# Side-chain swaps in a nanobody against the ATP synthase epsilon chain

The target is the ATP synthase epsilon chain from Myxococcia.

Target sequence: MQVTIVTPVGVKFAGEVASVIAPSQSGDVGILPGHQPLMAALRTGPAVVTIPGQEALYLVVDGGYVHVVDGEKVSIVTELCEGWRDIDAAAAKADYEAAFAVLQKASEETESATWKLKKHDVDLADTRIRVAATRP

Starting nanobody: QVQLQESGGGLVQAGGSLRLSCAASGTTSSIAFMGWYRQAPGKERELVAGITNDGVTFYADSVKSRFTISRDNAKNTVYLQMNSLKPEDTAVYYCAATLPGYRDNNYWGQGTQVTVSS

This is the structural model for those sequences.
Amino acid sequence: MQVTIVTPVGVKFAGEVASVIAPSQSGDVGILPGHQPLMAALRTGPAVVTIPGQEALYLVVDGGYVHVVDGEKVSIVTELCEGWRDIDAAAAKADYEAAFAVLQKASEETESATWKLKKHDVDLADTRIRVAATRP
Amino acid sequence: QVQLQESGGGLVQAGGSLRLSCAASGTTSSIAFMGWYRQAPGKERELVAGITNDGVTFYADSVKSRFTISRDNAKNTVYLQMNSLKPEDTAVYYCAATLPGYRDNNYWGQGTQVTVSS
């Protein structure tokens, strides 16, 4: 199964994989060879790519979509893609604490545009903490 | 090392067309993705168009319907047909090839100037 992960600034991953778990907005989706055609919107969360003969690769993705064609071709289009090598774990923890404090003090209605921006900052920092912790 | 040779850049009037080509050499591995990036003065480099070895295409929104990417896998060559060119398309265009892997798997050409006059 061929996977390509594309961001506005470049391709971050390309190659043959055994499986992908993508953070769909409706719940995590597991993709194996032979998976039916799929187009799904992504949330901010971890993607998990399993490369044959290697440990799973955990990647921060930030929105976008996953597209499955013929069960053999998987494209992820997202705003960013970061593995543990790309993340400063201490900075991610500080960002999480700051963003969480801002969200807790929010007076905006849940699901408002402003609330969603604050929620996004929390989710991104949390995801970075989780992916940074996958350091071997 | 993968080497990339671009051609087809130049000066053109707005509304005109150019065709870029890029040939990759120096690898026996399959090239998973080939594409074109551009960088205007004072801006970040951005992906313009790309194509996987199995034919999945990707386009920046700013160039959809005007640009067409194609690839000849046997020649390891990618082509970018650029139609209806606008002054804002003026940039250095870089060919890129991506080998299978994660991070640090992109190889770049020297770039070719595209200049669109009004």
């Amino acid at each position: 199964m061929q996977v390509t992960i594309v961001t506005p600034v470049g391709v971050k991953f390309a190659g043959e994989v055994a499986s992908v778990i993508a953070p769909s907005q409706s719940g995590d989706v597991g993709i194996l060879p032979g998976h039916q055609p799929l187009m799904a919107a992504l949330r901010t969360g971890p993607a998990v790519v399993t490369i044959p003969g290697q440990e799973a690769l955990y990647l921060v993705v930030d929105g976008g979509y996953v597209h499955v064609v013929d069960g053999e071709k998987v494209s992820i289009v997202t705003e960013l893609c970061e593995g543990w090598r790309d993340i400063d774990a201490a900075a991610a923890k500080a960002d999480y604490e700051a963003a969480f404090a801002v969200l807790q003090k929010a007076s905006e209605e849940t699901e408002s545009a402003t609330w969603k921006l604050k929620k996004h900052d929390v989710d991104l920092a949390d995801t970075r903490i989780r992916v940074a912790a996958t350091r071997p | 090392q993968v080497q990339l040779q671009e051609s087809g850049g130049g000066l053109v009037q707005a509304g005109g067309s150019l065709r870029l080509s890029c040939a990759a050499s120096g690898t026996t591995s399959s090239i998973a993705f080939m594409g074109w990036y551009r960088q205007a003065p004072g801006k970040e480099r951005e992906l313009v168009a790309g194509i996987t070895n199995d034919g999945v295409t990707f386009y920046a929104d700013s160039v959809k319907s005007r640009f067409t990417i194609s690839r000849d896998n046997a020649k390891n060559t990618v082509y970018l047909q650029m139609n209806s060119l606008k002054p804002e398309d003026t940039a250095v265009y870089y060919c890129a090839a991506t080998l299978p892997g994660y991070r640090d798997n992109n190889y770049w050409g020297q770039g070719t100037q595209v200049t669109v006059s009004s």

All structures and outcomes here are computed rather than measured, so real binding may differ.

## Mutant 1: A32Y and R103K

With A32Y and R103K, predicted affinity is higher than for the starting nanobody, our first reference. In CDR1, Ala32 only grazes target Ala14, whereas the larger Tyr32 lies against target Gln2, Val3, Ala14 and Gly15. In CDR3, Lys103 keeps the arginine's salt bridge to target Asp86 and backbone hydrogen bond to target Lys12, but avoids its close approach to the positive target Arg85.

Better packing or less repulsion could explain the gain, but the swaps arrive together and neither can claim it alone. Both carry forward.

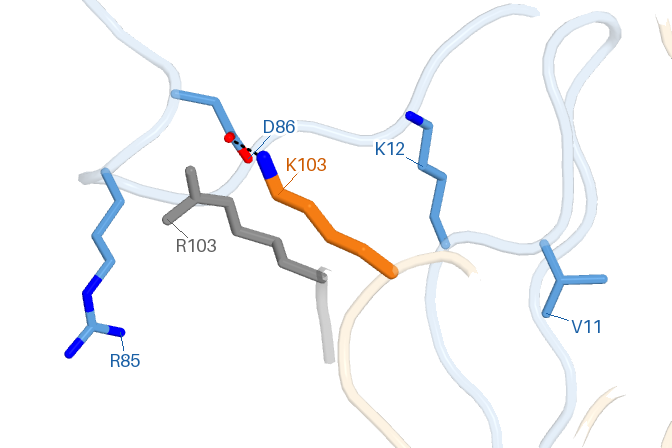
R103K, with the old side chain in gray, the new one in orange, and target Val11, Lys12, Arg85 and Asp86 in blue. Throughout, dashed lines are the polar contacts of just the one model drawn; the text goes by what most predictions agree on, which may be fewer bonds.

## Mutant 2: F33D and F58A

The predicted effect of F33D with F58A is strongly unfavorable. In the reference, Phe33 covers target Val6 and Val11, and Phe58 covers target Val6, Thr7 and Pro8. The mutant cannot be placed reliably on the target. A charge beside this greasy patch and the loss of a ring could each hurt. Neither swap is kept.

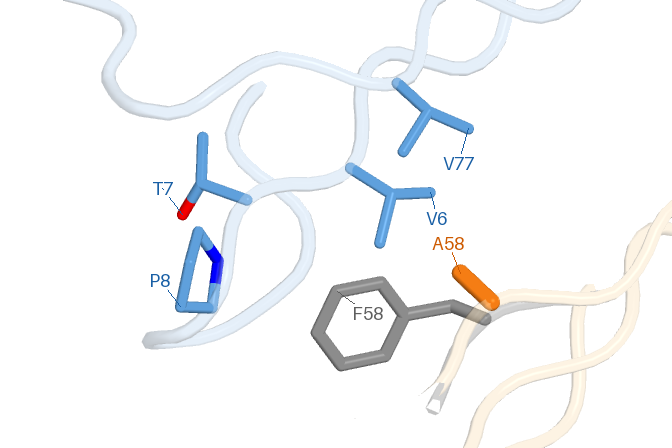
F58A, laid onto the reference pose, with target Val6, Thr7, Pro8 and Val77.

## Mutant 3: T52D and G101N

T52D with G101N is a large loss for modelled binding. Binder Thr52 normally touches target Thr4 and hydrogen-bonds to target Ser75, while Gly101 pairs its backbone with target Ala14. No dependable complex emerges for the mutant. Aspartate may be costly to bury, or the loop may need glycine's flexibility. The reference stands.

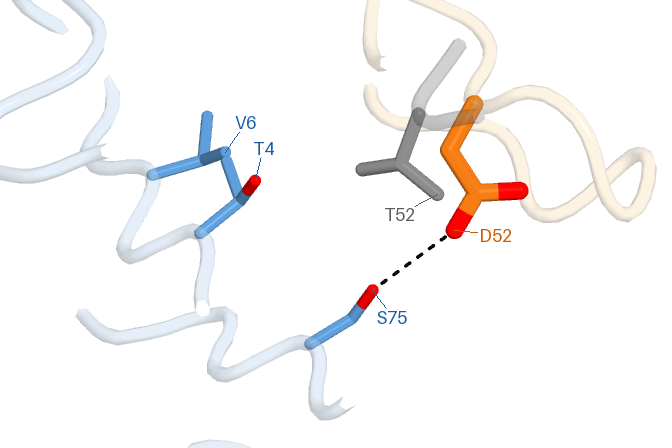
T52D with target Thr4, Val6 and Ser75.

## Mutant 4: F58M and Y102H

For F58M with Y102H, predicted binding is sharply down. The swaps remove the Phe58 ring from target Val6, Thr7 and Pro8, and replace Tyr102, which touches target Leu57 and Leu59 and hydrogen-bonds to target Asp86 and the Gly83 backbone. The mutant's placement is too uncertain to show which change matters, and both are dropped.

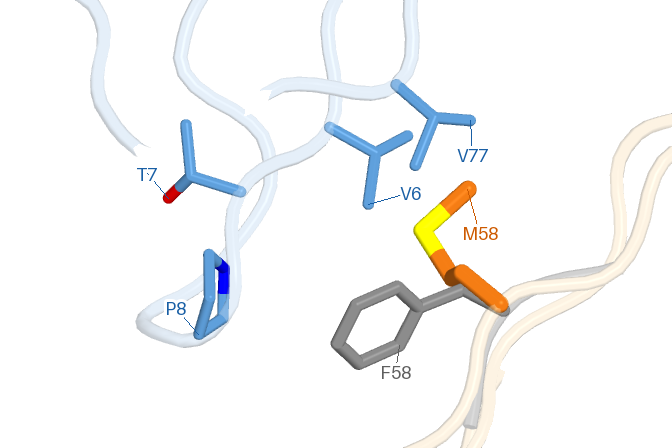
F58M, laid onto the reference pose, with target Val6, Thr7, Pro8 and Val77.

## Mutant 5: Y102M

The Y102M mutant is expected to bind about as tightly as the reference. Met102 gives up all the tyrosine's contacts and forms no lasting ones of its own. Binder Lys103 also loses its bonds to target Lys12 and Asp86, and binder Tyr37 leaves target Gly10. These contacts apparently contribute less than the structure suggests. With no gain, Tyr102 stays.

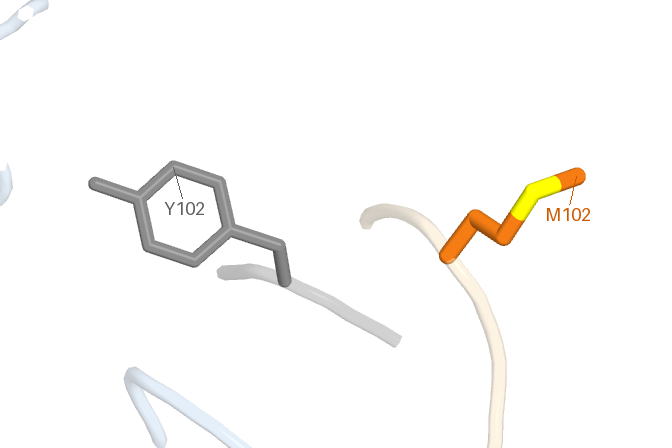
Y102M, with the old binder laid onto the new pose and no target residue near enough to draw.

## Mutant 6: M34T

With M34T, computed affinity is higher than the reference's. Neither methionine nor threonine at this CDR1 position holds a contact with the target, and the only change elsewhere is that binder Tyr37 leaves target Gly10. The contacts do not explain the gain, though an effect on the loop's shape is possible. Thr34 joins the reference.

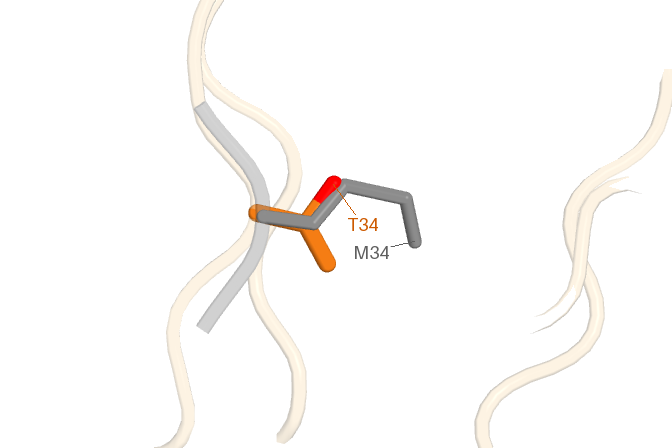
M34T, with no target residue near enough to draw.

## Mutant 7: G101L

G101L has a strongly unfavorable effect on predicted binding. Leu101 retains the backbone hydrogen bond to target Ala14, and its side chain adds no contact. The cost may lie within CDR3, since glycine allows backbone angles that strain other residues. That would also fit the mutant carrying G101N. Gly101 stays.

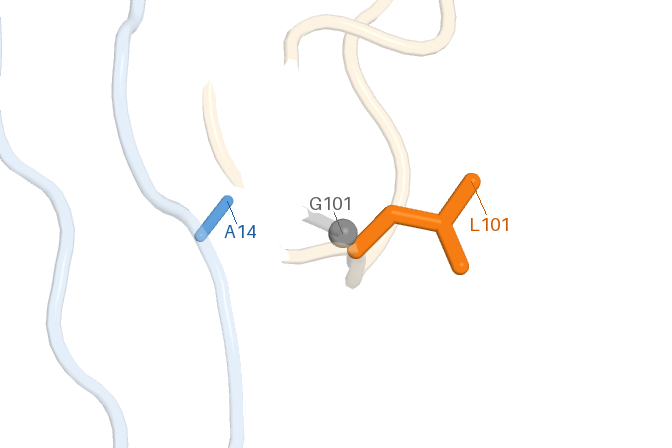
G101L with target Ala14.

## Mutant 8: D54K

D54K is a large predicted loss for binding. In CDR2, Asp54 rests against target Val69 and Lys73 and hydrogen-bonds to target Ser75. With lysine, the nanobody finds no convincing position. A longer, positive side chain plausibly disrupts that hydrogen bond and repels target Lys73. Asp54 is retained.

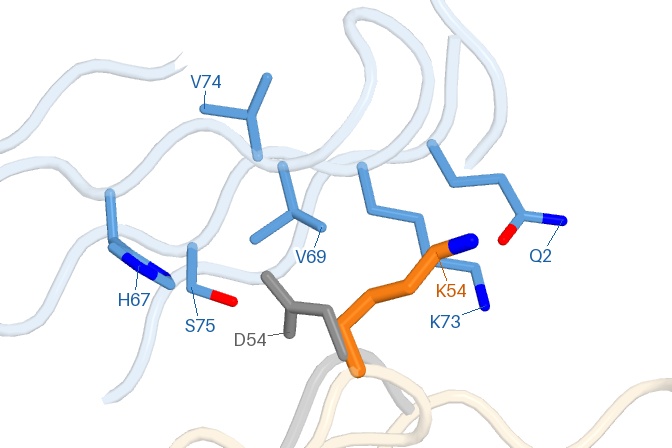
D54K, laid onto the reference pose, with target residues including His67, Val69, Lys73 and Ser75.

## Mutant 9: V56Q

For V56Q, modelled binding is far down. Binder Val56 sits against target Tyr65, His67 and Ser75. Gln56 keeps these neighbors and adds hydrogen bonds to Tyr65 and His67, while binder Asn53 loses touch with target Lys73.

New hydrogen bonds need not pay for themselves: a flexible polar side chain gives up water and freedom to form them, which may be the problem here. Val56 remains.

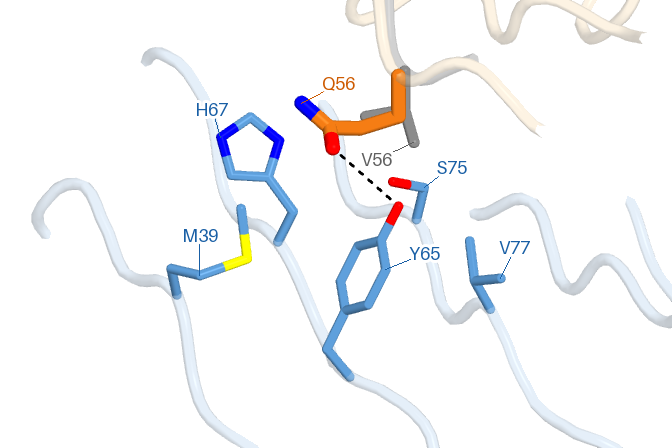
V56Q with target Met39, Tyr65, His67, Ser75 and Val77.

## Mutant 10: F58I

With F58I, the nanobody is predicted to bind more tightly. Phe58 lies over target Val6, Thr7 and Pro8, whereas Ile58 meets target Val6 and Val77. Framework Leu47 gains contact with target Val9, although binder Thr52 leaves target Thr4.

A compact, branched side chain may fit these valines better than a flat ring. Alanine and methionine appear here only alongside other swaps, so their own effects are unknown. Ile58 carries forward.

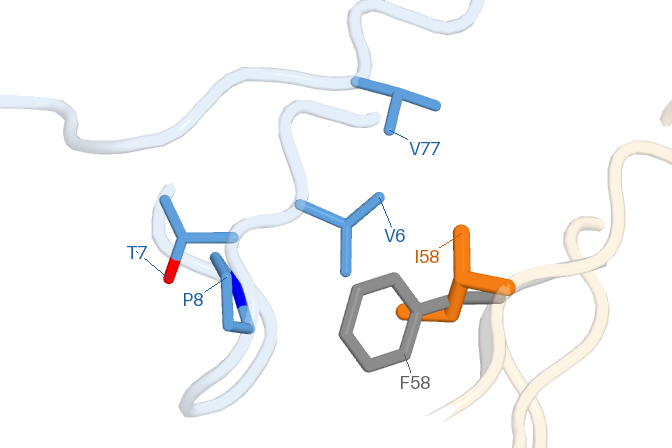
F58I with target Val6, Thr7, Pro8 and Val77.

## Mutant 11: Y32L

With Y32L, expected affinity is far lower than the reference's. Binder Tyr32 spans target Gln2, Val3, Ala14 and Gly15, and the leucine mutant has no well-defined binding mode. Hydrophobicity alone seems insufficient, perhaps because this surface suits a broad ring. Tyr32 stays.

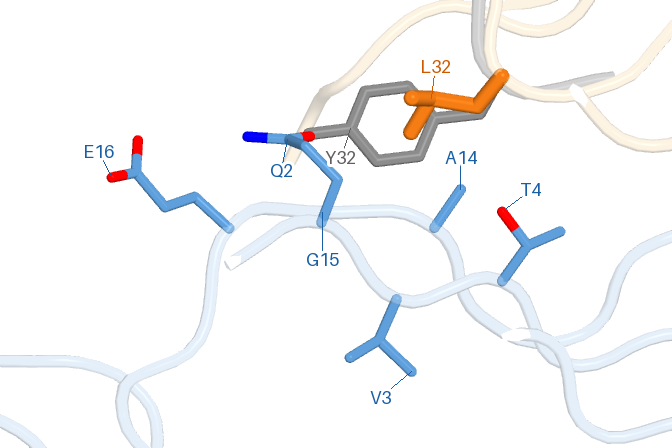
Y32L with target Gln2, Val3, Thr4, Ala14, Gly15 and Glu16.

## Mutant 12: K103L

The computed effect of K103L is strongly unfavorable. Binder Lys103 forms a salt bridge with target Asp86, while Leu103 merely brushes target Lys12. Binder Phe33 and Tyr37 gain some packing, but Tyr32 loses target Val3, Leu47 loses target Val9, and Thr52 loses its hydrogen bond to target Ser75.

Y102M loses the same salt bridge without evident cost, so this wider rearrangement may matter more than the bridge alone. Lys103 is retained.

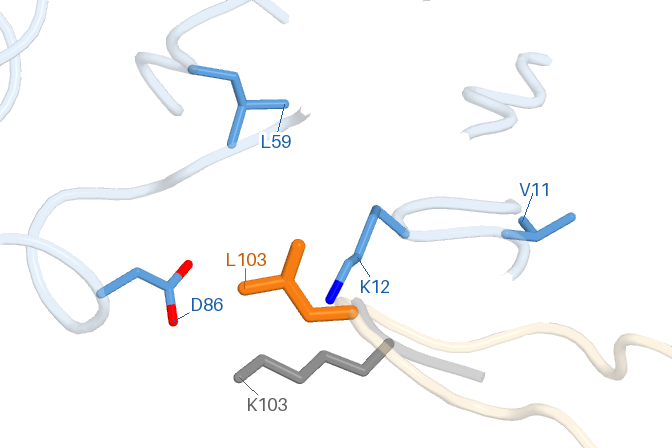
K103L with target Val11, Lys12, Leu59 and Asp86.

## Mutant 13: P100F

P100F is a large loss for predicted binding. Binder Pro100 only skims target Ala14 and Gly15, yet the mutant cannot be positioned with confidence. Proline may hold CDR3 in shape, or phenylalanine may simply lack room. The reference is unchanged.

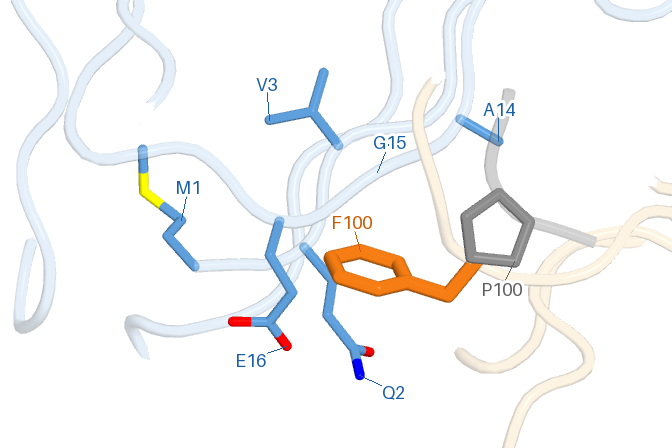
P100F, laid onto the reference pose, with target residues including Gln2, Ala14 and Gly15.

## Mutant 14: Y102R

For Y102R, predicted binding is down. In the current reference, Tyr102 no longer holds a target contact, and Arg102 makes none either. Binder Ile58 gains contact with target Thr7. These contacts leave the decline unexplained, and the swap is dropped.

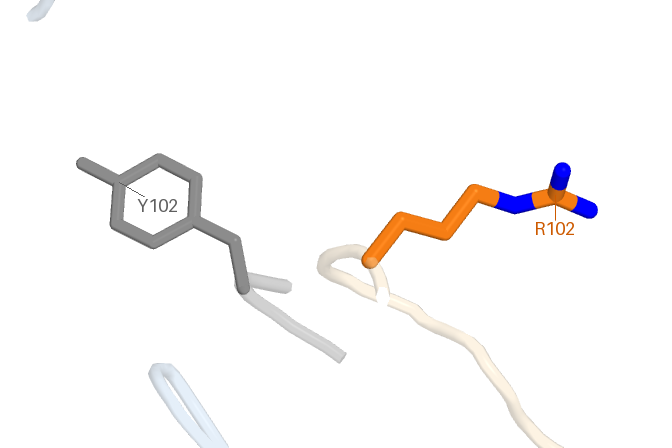
Y102R, with the old binder laid onto the new pose and no target residue near enough to draw.

## Mutant 15: Y32I

The Y32I mutant is expected to bind far more loosely. Removing the ring from target Gln2, Val3, Ala14 and Gly15 again leaves no trustworthy complex. Isoleucine fares like leucine, supporting the inference that the site needs tyrosine's reach or flat face. Tyr32 stays.

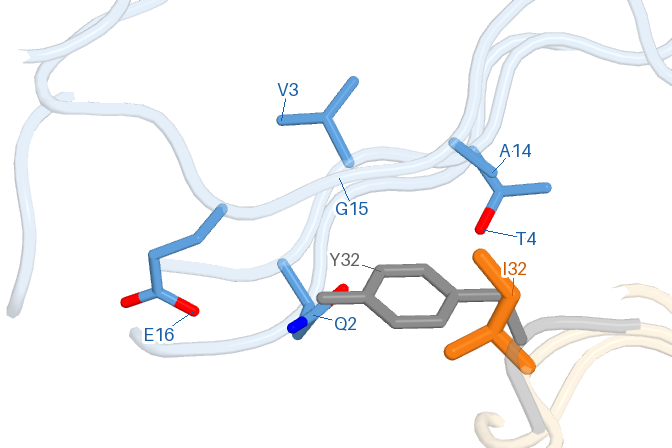
Y32I with target Gln2, Val3, Thr4, Ala14, Gly15 and Glu16.

## The resulting design: A32Y, M34T, F58I and R103K

The best design is mutant 10, which carries these four swaps and is predicted to bind far better than the start, with a confidently modelled interface.

Final sequence: QVQLQESGGGLVQAGGSLRLSCAASGTTSSIYFTGWYRQAPGKERELVAGITNDGVTIYADSVKSRFTISRDNAKNTVYLQMNSLKPEDTAVYYCAATLPGYKDNNYWGQGTQVTVSS

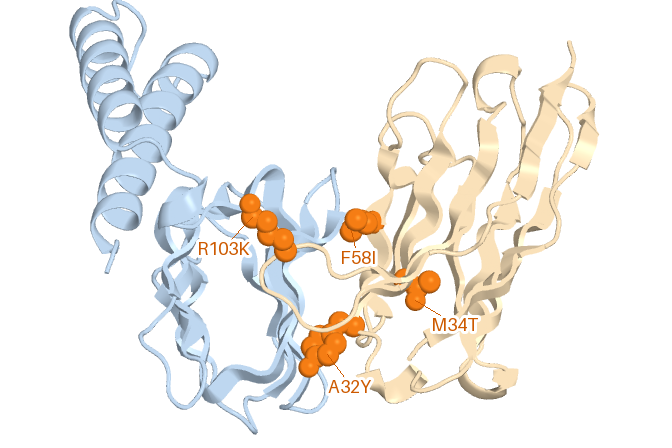
The whole final complex, with the target in pale blue, the binder in pale orange and the side chains that differ from the start as orange spheres.

## What this target wants from a binder

The predictions favor an interface carried largely by CDR1 and CDR2 on the target's strands. Tyrosine at binder position 32 covers target Gln2, Val3, Ala14 and Gly15. Hydrophobic Phe33 and Ile58 cover target Val6, Val11 and Val77, and small, nonpolar Val56 meets target Tyr65 and His67. Short polar residues supply hydrogen bonds: Thr52 to target Ser75, Asn53 to target Gln2, and Asp54 to target His67 and Ser75.

In CDR3, the predictions favor Pro100, Gly101 with its backbone paired to target Ala14, and Lys103 facing target Asp86. Binder position 102 tolerates methionine, and position 34 prefers threonine to methionine despite having no lasting contact.

On the binder, they argue against leucine or isoleucine at 32, lysine at 54, glutamine at 56, bulky residues at 100 or 101, arginine at 102 and leucine at 103.